# Recognition of the antitoxin YezG by a helical minibinder

The binder covered a largely acidic surface of the Bacillus antitoxin YezG, where helices, a strand and adjoining loops placed carboxylates beside a few exposed hydrophobic side chains.

Target sequence: MEMEPSNEVYQEILNTINEIIPVDWENVLLYAEILDDSREVYFFFNTNKQQEYIYSHDIPDIFEVSENIYDDLLINLQDSFKKLRDEFKINEQKAWTNLTLKIKNRNQFAIDFNYDDVLNSHYNTYQRMAIWEYENLGYLPEDEEDKEAVLNYLKNKDDN

Starting sequence of the 94-residue minibinder: SLDEEDRRIARILRRALEYIDELSDEIKELILAYALMRLRRERRKRGELSEEEIEEIIAEAVEYALRKFGVDDEDLIEEIAEEAIELFKRIRRR

A model of the two together, with the target as the first chain:
């Protein structure tokens, strides 16, 4: 179920994503996980010239952007998602633990909020990332432990 | 396993920062967010992090957060970073 967060927080998120990506981009697929003691935000984007998705944390290496500049912008993005989560708590809404944000053609966006208890998950953060990448991008990881986690997740999901 | 250690390190650092009254809650949260981000990136690059590497990340996180909030006193930044590292080490040894 999608929520209609405040226009101001959404604009802040979109502006920060646009600042982080150093080229004209077309589509973004973003994962945000915000917990009381942990924040993790990453995304994949593509461009008109390259349909294959680029991992956000590779931006400093691929585009020769300063790691310090990237880190500051990433922290700002994390803060925006924390602000969004805090708005849910203030409005007495159940607080999500993670979300998927999709932006298509720079102007069509959707947020899918997830309330699963990620702290008690059988999958660690890297395994959850691999699972998310498979479900959203179709990428099966090459690392054998991550691949096994994805395959296990899919088996258990189908059995339920 | 990999992320479990970084999350444990962040929890130990949180406990250490609670003993430093000079830091506002906002600064403590920024230190933790920056440290966890750096731990994850460096571990991805290197696999295992030495104690010295972790301590360097803590010091960098303290400096980042303090400067972000307008603290420019290098001696004060160093004192707080050293205190955070010492408290972190003491708590971690348990």
């Amino acid at each position: 179920m999608e929520m209609e967060p405040s226009n101001e927080v959404y604009q802040e998120i979109l502006n920060t994503i646009n600042e982080i990506i150093p080229v004209d981009w077309e589509n973004v697929l973003l994962y945000a996980e915000i917990l009381d003691d942990s924040r993790e935000v990453y995304f994949f984007f593509n461009t008109n010239k390259q349909q294959e998705y680029i991992y956000s944390h590779d931006i400093p290496d691929i585009f020769e952007v300063s790691e310090n500049i990237y880190d500051d912008l990433l922290i700002n993005l994390q803060d925006s998602f924390k602000k969004l989560r805090d708005e849910f708590k203030i409005n007495e809404q159940k607080a999500w633990t993670n979300l998927t944000l999709k932006i298509k053609n720079r102007n069509q966006f959707a947020i899918d909020f997830n309330y699963d208890d990620v702290l008690n998950s059988h999958y660690n953060t890297y395994q959850r990332m691999a699972i998310w990448e498979y479900e959203n991008l179709g990428y099966l990881p090459e690392d054998e432990e991550d691949k096994e986690a994805v395959l296990n997740y899919l088996k258990n999901k189908d059995d339920n | 396993s990999l992320d479990e250690e970084d999350r444990r390190i962040a929890r130990i650092l949180r406990r250490a920062l609670e003993y430093i009254d000079e830091l506002s809650d906002e600064i403590k949260e920024l230190i933790l967010a920056y440290a966890l981000m750096r731990l994850r990136r460096e571990r991805r690059k290197r696999g295992e992090l030495s104690e010295e590497e972790i301590e360097e990340i803590i010091a960098e996180a303290v400096e980042y957060a303090l400067r972000k909030f307008g603290v420019d006193d290098e001696d004060l930044i160093e004192e707080i970073a050293e205190e955070a590292i010492e408290l972190f080490k003491r708590i971690r040894r348990r």

The binder's second helix made most of the initial contacts. Its Met37 lay against target Asp71, Leu74 and Ile75, its Arg40 paired with target Glu40, and its Arg41 with target Glu67 and Asp71. The first helix reached target Thr125 and Tyr126, and the third reached target Asp72 and Asn76.

All structures were predicted, and each outcome came from comparing computed interfaces rather than from measurement. A script chose the binder mutations, applying each set to the best design so far, called the incumbent.

## The acidic helix and its surroundings

The first variant, K68Q with V71N and A84L, was a far poorer predicted binder than the start. Binder Lys68 had formed a salt bridge with target Asp72 and a hydrogen bond with Asn76, whereas neutral glutamine offered only a hydrogen bond to Asp72. The other positions made no steady target contact, although they could have affected the fold.

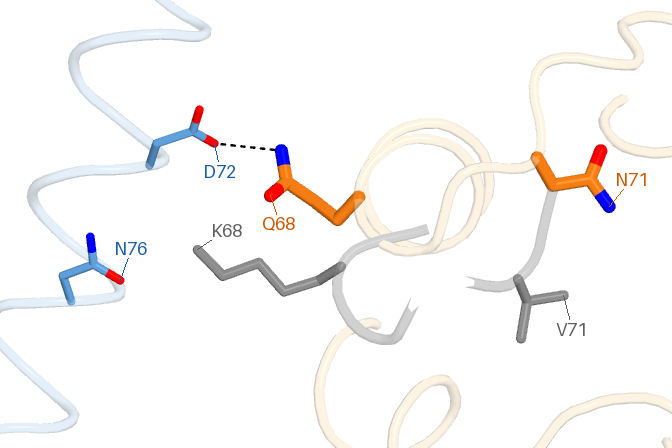
K68Q and V71N near target Asp72 and Asn76, with old side chains in gray, new ones in orange and target residues in blue. These views use one predicted model apiece and draw its polar contacts as dashes; the text counts only contacts that most of the models share.

With R38K and F69H, predicted affinity increased, and this variant became the incumbent. Binder Arg38 had only grazed target Asp71, but lysine formed salt bridges with both Glu67 and Asp71. Better charge pairing was a plausible cause, though F69H, away from the target, was not tested separately.

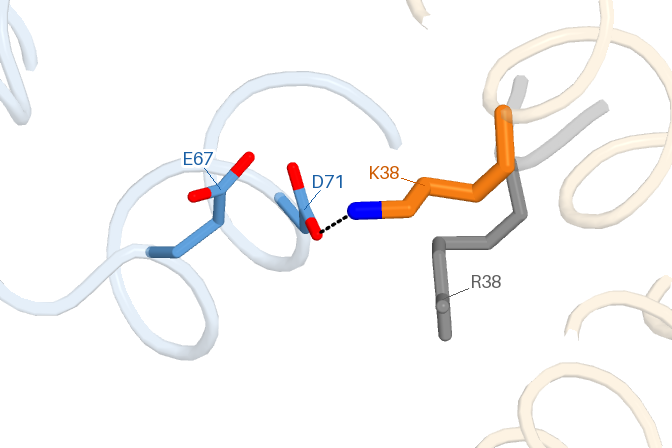
R38K beside target Glu67 and Asp71.

Combining K38E with L39F sharply decreased predicted affinity. The lysine's salt bridges gave way to a carboxylate close to target Asp71, suggesting that attraction had become repulsion. Binder position 39 also lost its faint contact with target Tyr126, and binder Arg41 no longer lay against target His57 and Tyr70.

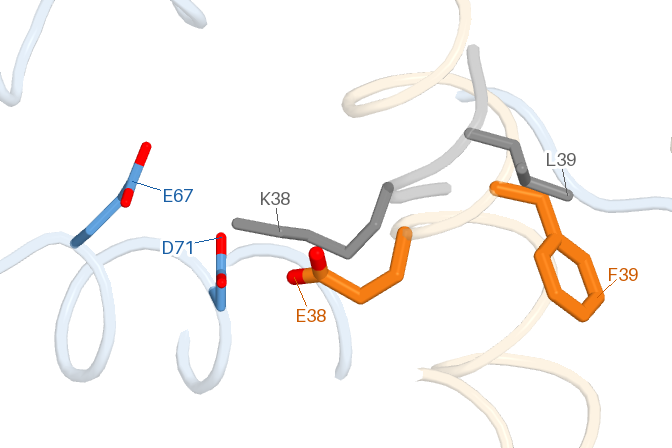
K38E and L39F, shown with target Glu67 and Asp71.

The variant carrying L30M, M37W and R44E underperformed badly in silico. Tryptophan kept the partners of binder Met37 and added target Gln78, while binder Met30 merely brushed target Arg39. In the incumbent, Arg44 had rested on target Met129 and paired with Glu133; glutamate instead hydrogen-bonded to target Tyr55. The binder shifted, perhaps because of the added bulk, the reversed charge or both.

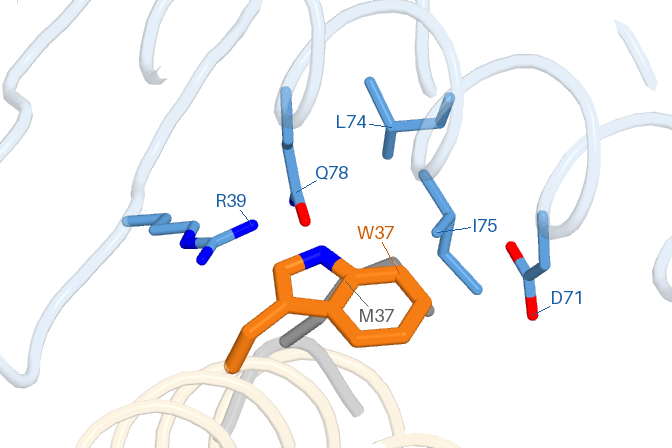
M37W among target Arg39, Asp71, Leu74, Ile75 and Gln78.

K38R together with R41Y was far inferior by the score. Binder Lys38 and Arg41 had both paired with target Glu67 and Asp71, and Arg41 had also lain against His57 and Tyr70. Tyrosine could not supply that positive charge, but the variant could not be placed reliably on the target, so its contacts remained unknown.

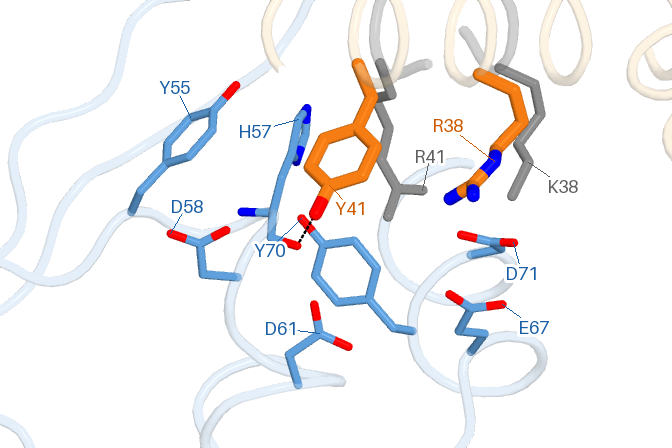
R41Y and K38R with target residues including His57, Glu67, Tyr70 and Asp71.

## The Tyr126 patch and the neighbouring strand

D3A and L39I left predicted affinity essentially unchanged, and the incumbent stayed. Alanine gave up the contacts of binder Asp3 with target Thr125, including a hydrogen bond, while still touching Asn124 and Tyr126. Binder Ile39, like the leucine before it, only skimmed target Tyr126. The Thr125 bond therefore appeared dispensable here, as exposed hydrogen bonds often are when water can replace them.

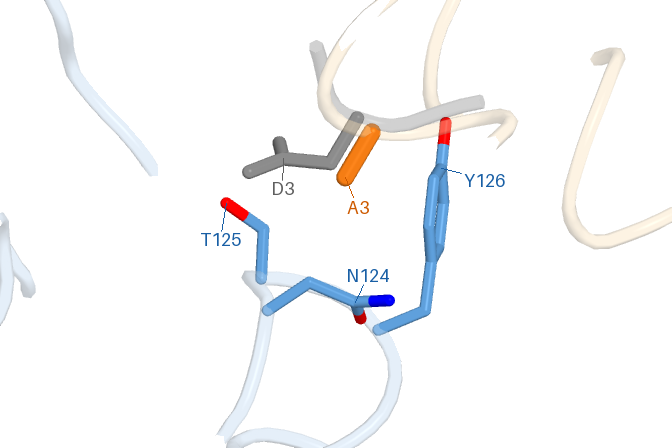
D3A beside target Asn124, Thr125 and Tyr126.

Y34H, R40K and K68E were together expected to hurt greatly, and no dependable binding mode emerged. Binder Tyr34 had hydrogen-bonded to target Asp71 and covered Ile75, while binder Arg40 had linked target Ser38 and Glu40. Lysine might not reproduce the spread of arginine's hydrogen bonds, and binder Glu68 put a negative charge where lysine had paired with target Asp72. These possible costs could not be separated.

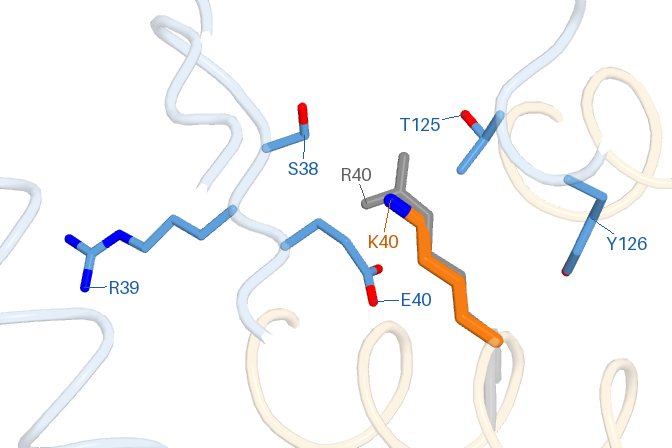
R40K with target Ser38, Arg39, Glu40, Thr125 and Tyr126.

A variant with L2Y and E42K outperformed the incumbent in silico and replaced it. Neither site explained this directly: binder residue 2 still only brushed target Tyr126, and residue 42 had no steady partner. Elsewhere, binder Lys45 gained a salt bridge with target Asp61, and binder Glu60 no longer sat near the like charge of target Asp71, hinting at an indirect electrostatic benefit.

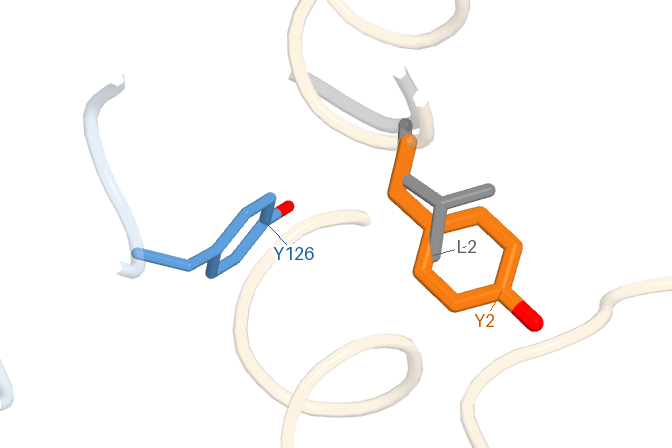
L2Y near target Tyr126.

## Around Ile75 and the edges of the interface

Predicted affinity fell steeply with L30R and Y34I. Binder Arg30 lay more fully against target Ile75 than leucine had and paired with Asp79, but it also approached the positive charge of target Arg39. Binder Ile34 retained Ile75 while losing the tyrosine's contacts with target Asp71, and binder Lys38 lost target Glu67. The new salt bridge apparently did not offset these changes.

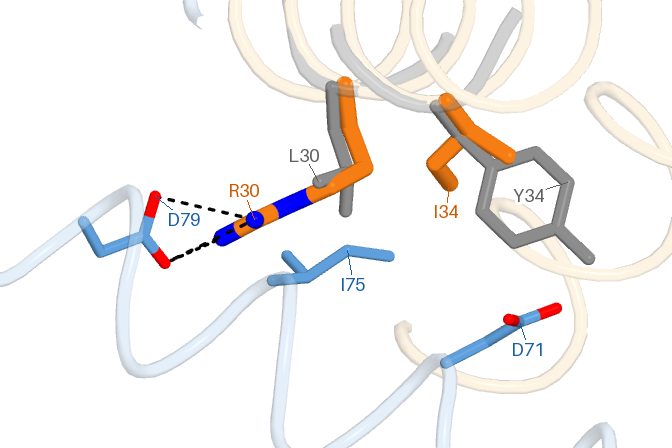
Y34I and L30R with target Asp71, Ile75 and Asp79.

Y2F, R43E and K68S produced a poorer predicted binder. Binder Phe2 made fuller contact with target Tyr126, but Glu43 scarcely reached that ring, on which Arg43 had rested. The short binder Ser68 lost the salt bridge to target Asp72. Removing positive charge opposite an acidic surface may have outweighed the aromatic contact.

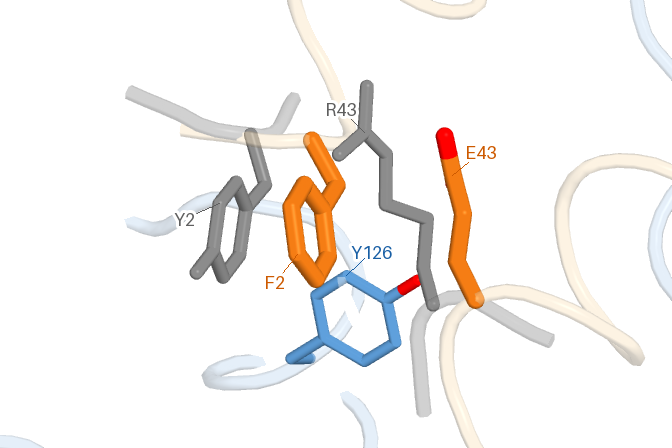
R43E and Y2F around target Tyr126.

The combination of A10I, R46K and Y64A was superior by the score and was carried forward. Alanine removed the contacts of binder Tyr64 with target Asp72 and Ile75, and the other sites had no steady partners. Binder Tyr34 switched its hydrogen bond from target Asp71 to Asp72, binder Lys68 settled against Ile75, and binder Asp3 gained a bond to the backbone of target Thr125. Removing the ring may have let its neighbours rearrange, but binder Lys38 also lost target Glu67, and the contacts gave no clear explanation.

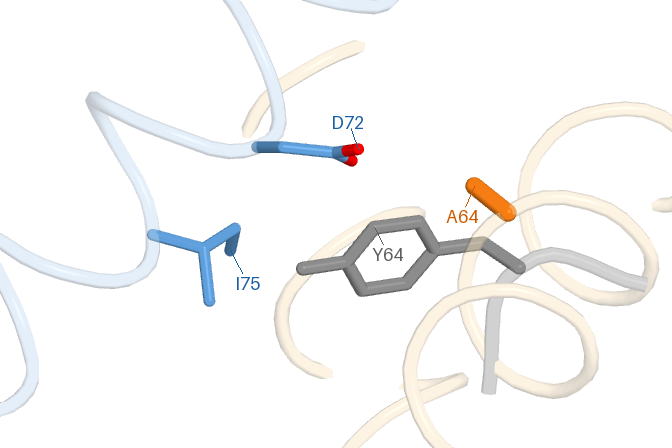
Y64A beside target Asp72 and Ile75.

Against this incumbent, D3S, Y34A and K68N underperformed by a wide margin in silico. Binder Ala34 lost all the tyrosine's contacts, and binder Ser3 hydrogen-bonded to target Asn124 instead of Thr125. Although binder Asn68 bonded to target Asp72 and Asn76, the binder moved, separating its Met37 from target Ile75 and its Arg40 from target Ser38. New peripheral bonds seemed a poor exchange for central contacts.

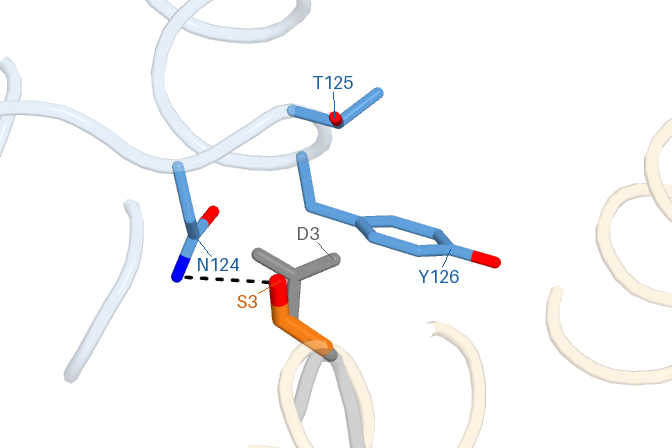
D3S near target Asn124, Thr125 and Tyr126, with the old binder laid onto the new pose.

## The face of the binder's second helix

K38E paired with R44Y was expected to hurt severely, and the prediction settled on no trustworthy arrangement. Binder Lys38 had paired with target Asp71, while binder Arg44 had engaged target Tyr55, Met129 and Glu133. Both mutations removed a positive partner of a target carboxylate, a possible cause consistent with the earlier glutamates at these positions.

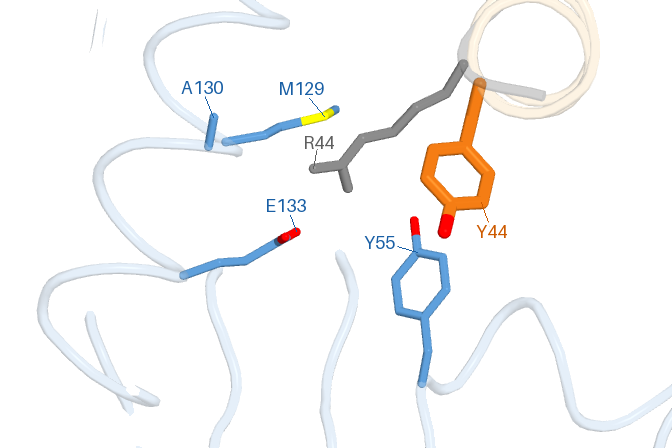
R44Y near target Tyr55, Met129, Ala130 and Glu133, with the variant laid onto the earlier design's pose.

With D6I and A33W, predicted affinity decreased. Tryptophan spread over target Asp37, Ser38 and Arg39, where binder Ala33 had made little contact. However, isoleucine could not keep the hydrogen bond from binder Asp6 to target Tyr126, and binder Asp3 also left that ring. Added coverage at one site apparently did not compensate for disturbance at another.

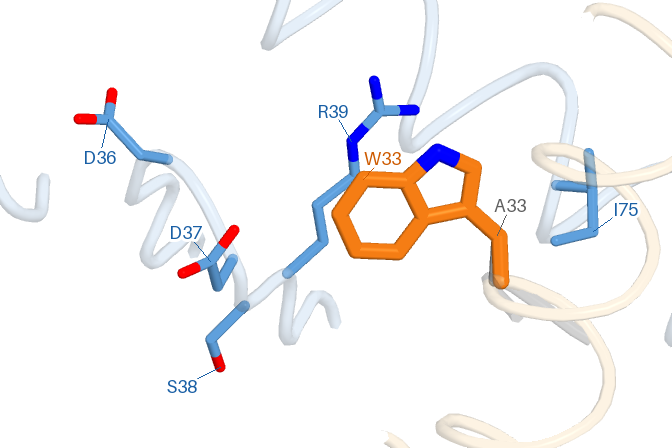
A33W with target Asp36, Asp37, Ser38, Arg39 and Ile75.

The Y2V, A33Y and Y34L variant was a much poorer predicted binder. Binder Val2 and Tyr33 lay more closely against target Tyr126 and Arg39, respectively. Binder Leu34 still touched target Asp71 and Ile75 but had no hydroxyl to bond with Asp72, and binder Met37 lost Asp71 and Ile75. Hydrophobicity alone may have been insufficient at position 34, though the bulk at 33 could also have been responsible.

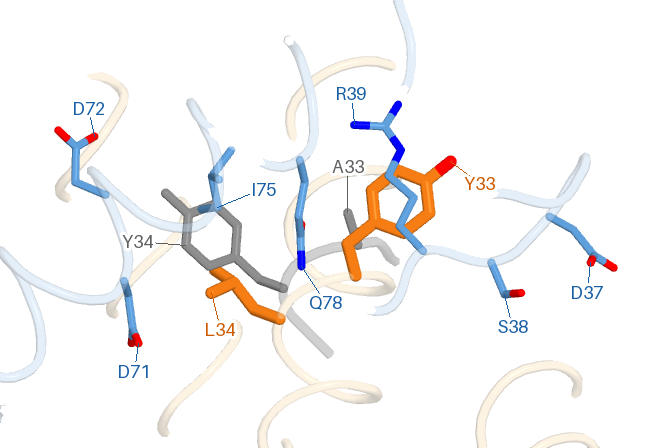
Y34L and A33Y with target residues including Arg39, Asp71, Asp72 and Ile75.

## The binder's first helix and central arginines

D3T, R40L and R43H gave a variant far inferior by the score. Binder Arg40 had bonded to target Ser38 and Glu40, whereas leucine simply lay against target His57 and Tyr126. Binder Thr3 retained only Tyr126, and His43 lost the arginine's contact with that ring. The binder changed position and its Arg44 left target Met129 and Glu133, suggesting that the disruption extended along the helix.

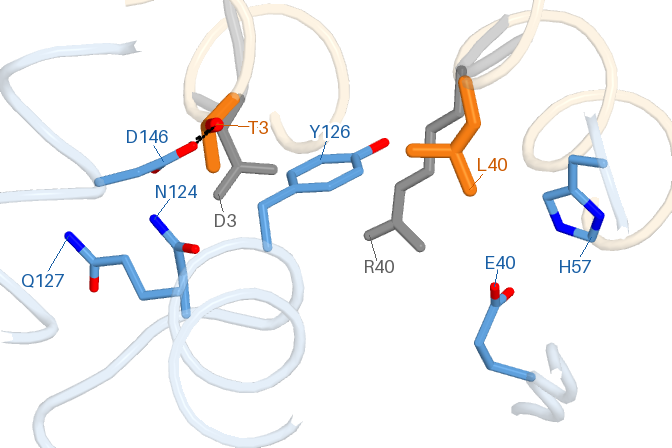
R40L and D3T with target residues including Glu40, His57 and Tyr126, the old binder being laid onto the new pose.

A large decrease in predicted affinity followed D3E and D6M. Binder Glu3 kept its charge but touched only target Tyr126, and Met6 lost the aspartate's hydrogen bond to that residue. In the shifted complex, binder Arg40 lost target Ser38 and Thr125. Since alanine had earlier been tolerated at position 3, the longer glutamate or the loss of Asp6 seemed likelier causes than a strict need for Asp3.

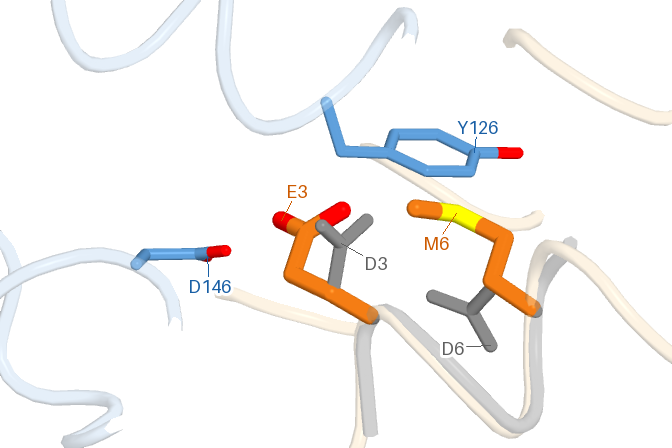
D3E and D6M near target Tyr126 and Asp146, with the old binder laid onto the new pose.

R40L with R41N underperformed heavily in silico, leaving the binder's placement uncertain. These binder arginines had supplied salt bridges to target Glu40, Glu67 and Asp71 while lying against His57, Thr125 and Tyr126. Shorter, uncharged side chains presumably could not do both jobs, although the share of each mutation was unresolved.

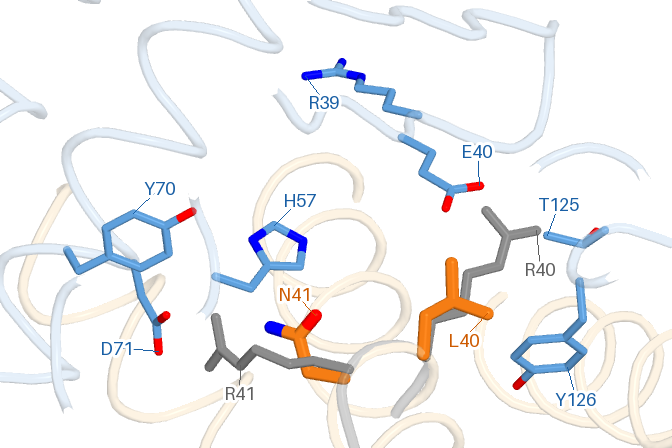
R40L and R41N with target residues including Glu40, His57, Asp71 and Tyr126.

## The interface as a whole

The best design carried L2Y, A10I, R38K, E42K, R46K, Y64A and F69H. It was a far better predicted binder than the start, and its interface was modelled with confidence.

Final sequence: SYDEEDRRIIRILRRALEYIDELSDEIKELILAYALMKLRRKRRKKGELSEEEIEEIIAEAVEAALRKHGVDDEDLIEEIAEEAIELFKRIRRR

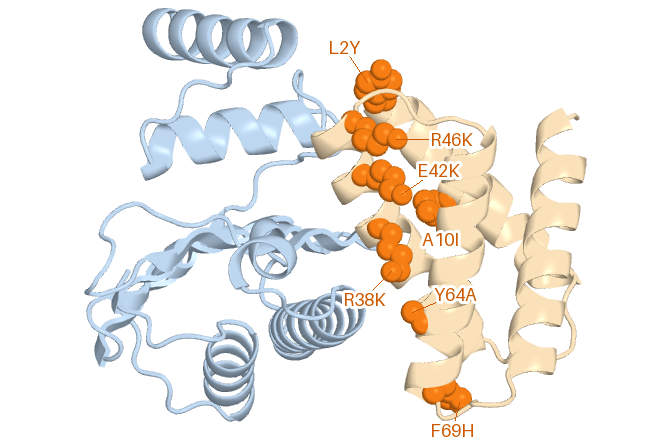
The final complex, with the target in pale blue, the binder in pale orange and side chains that differ from the start as orange spheres.

The predictions favored a second helix presenting long, positive side chains to the target's carboxylates. Binder Lys38 met target Asp71, Arg40 met Glu40, Arg41 met Glu67 and Asp71, Arg44 met Glu133, and Lys45 met Asp61. Beside them, the favored designs kept binder Met37 against target Leu74 and Ile75, binder Leu36 against target Ser38, and binder Tyr34, which offered both a ring and a hydrogen-bonding hydroxyl.

At the edges, the predictions favored retaining binder Asp6 as a hydrogen-bond acceptor and Arg43 as a packing partner for target Tyr126, and the long binder Lys68 beside target Ile75 and Asn76. Binder Tyr64 was dispensable, and position 3 tolerated alanine.

The changes to avoid, by the same predictions, were acidic or neutral replacements for the basic residues facing the target, substitutions for binder Tyr34 or Asp6, and large aromatics at binder positions 33 and 37, even when these added contacts. Because every variant combined mutations, each preference for a single position remained an inference.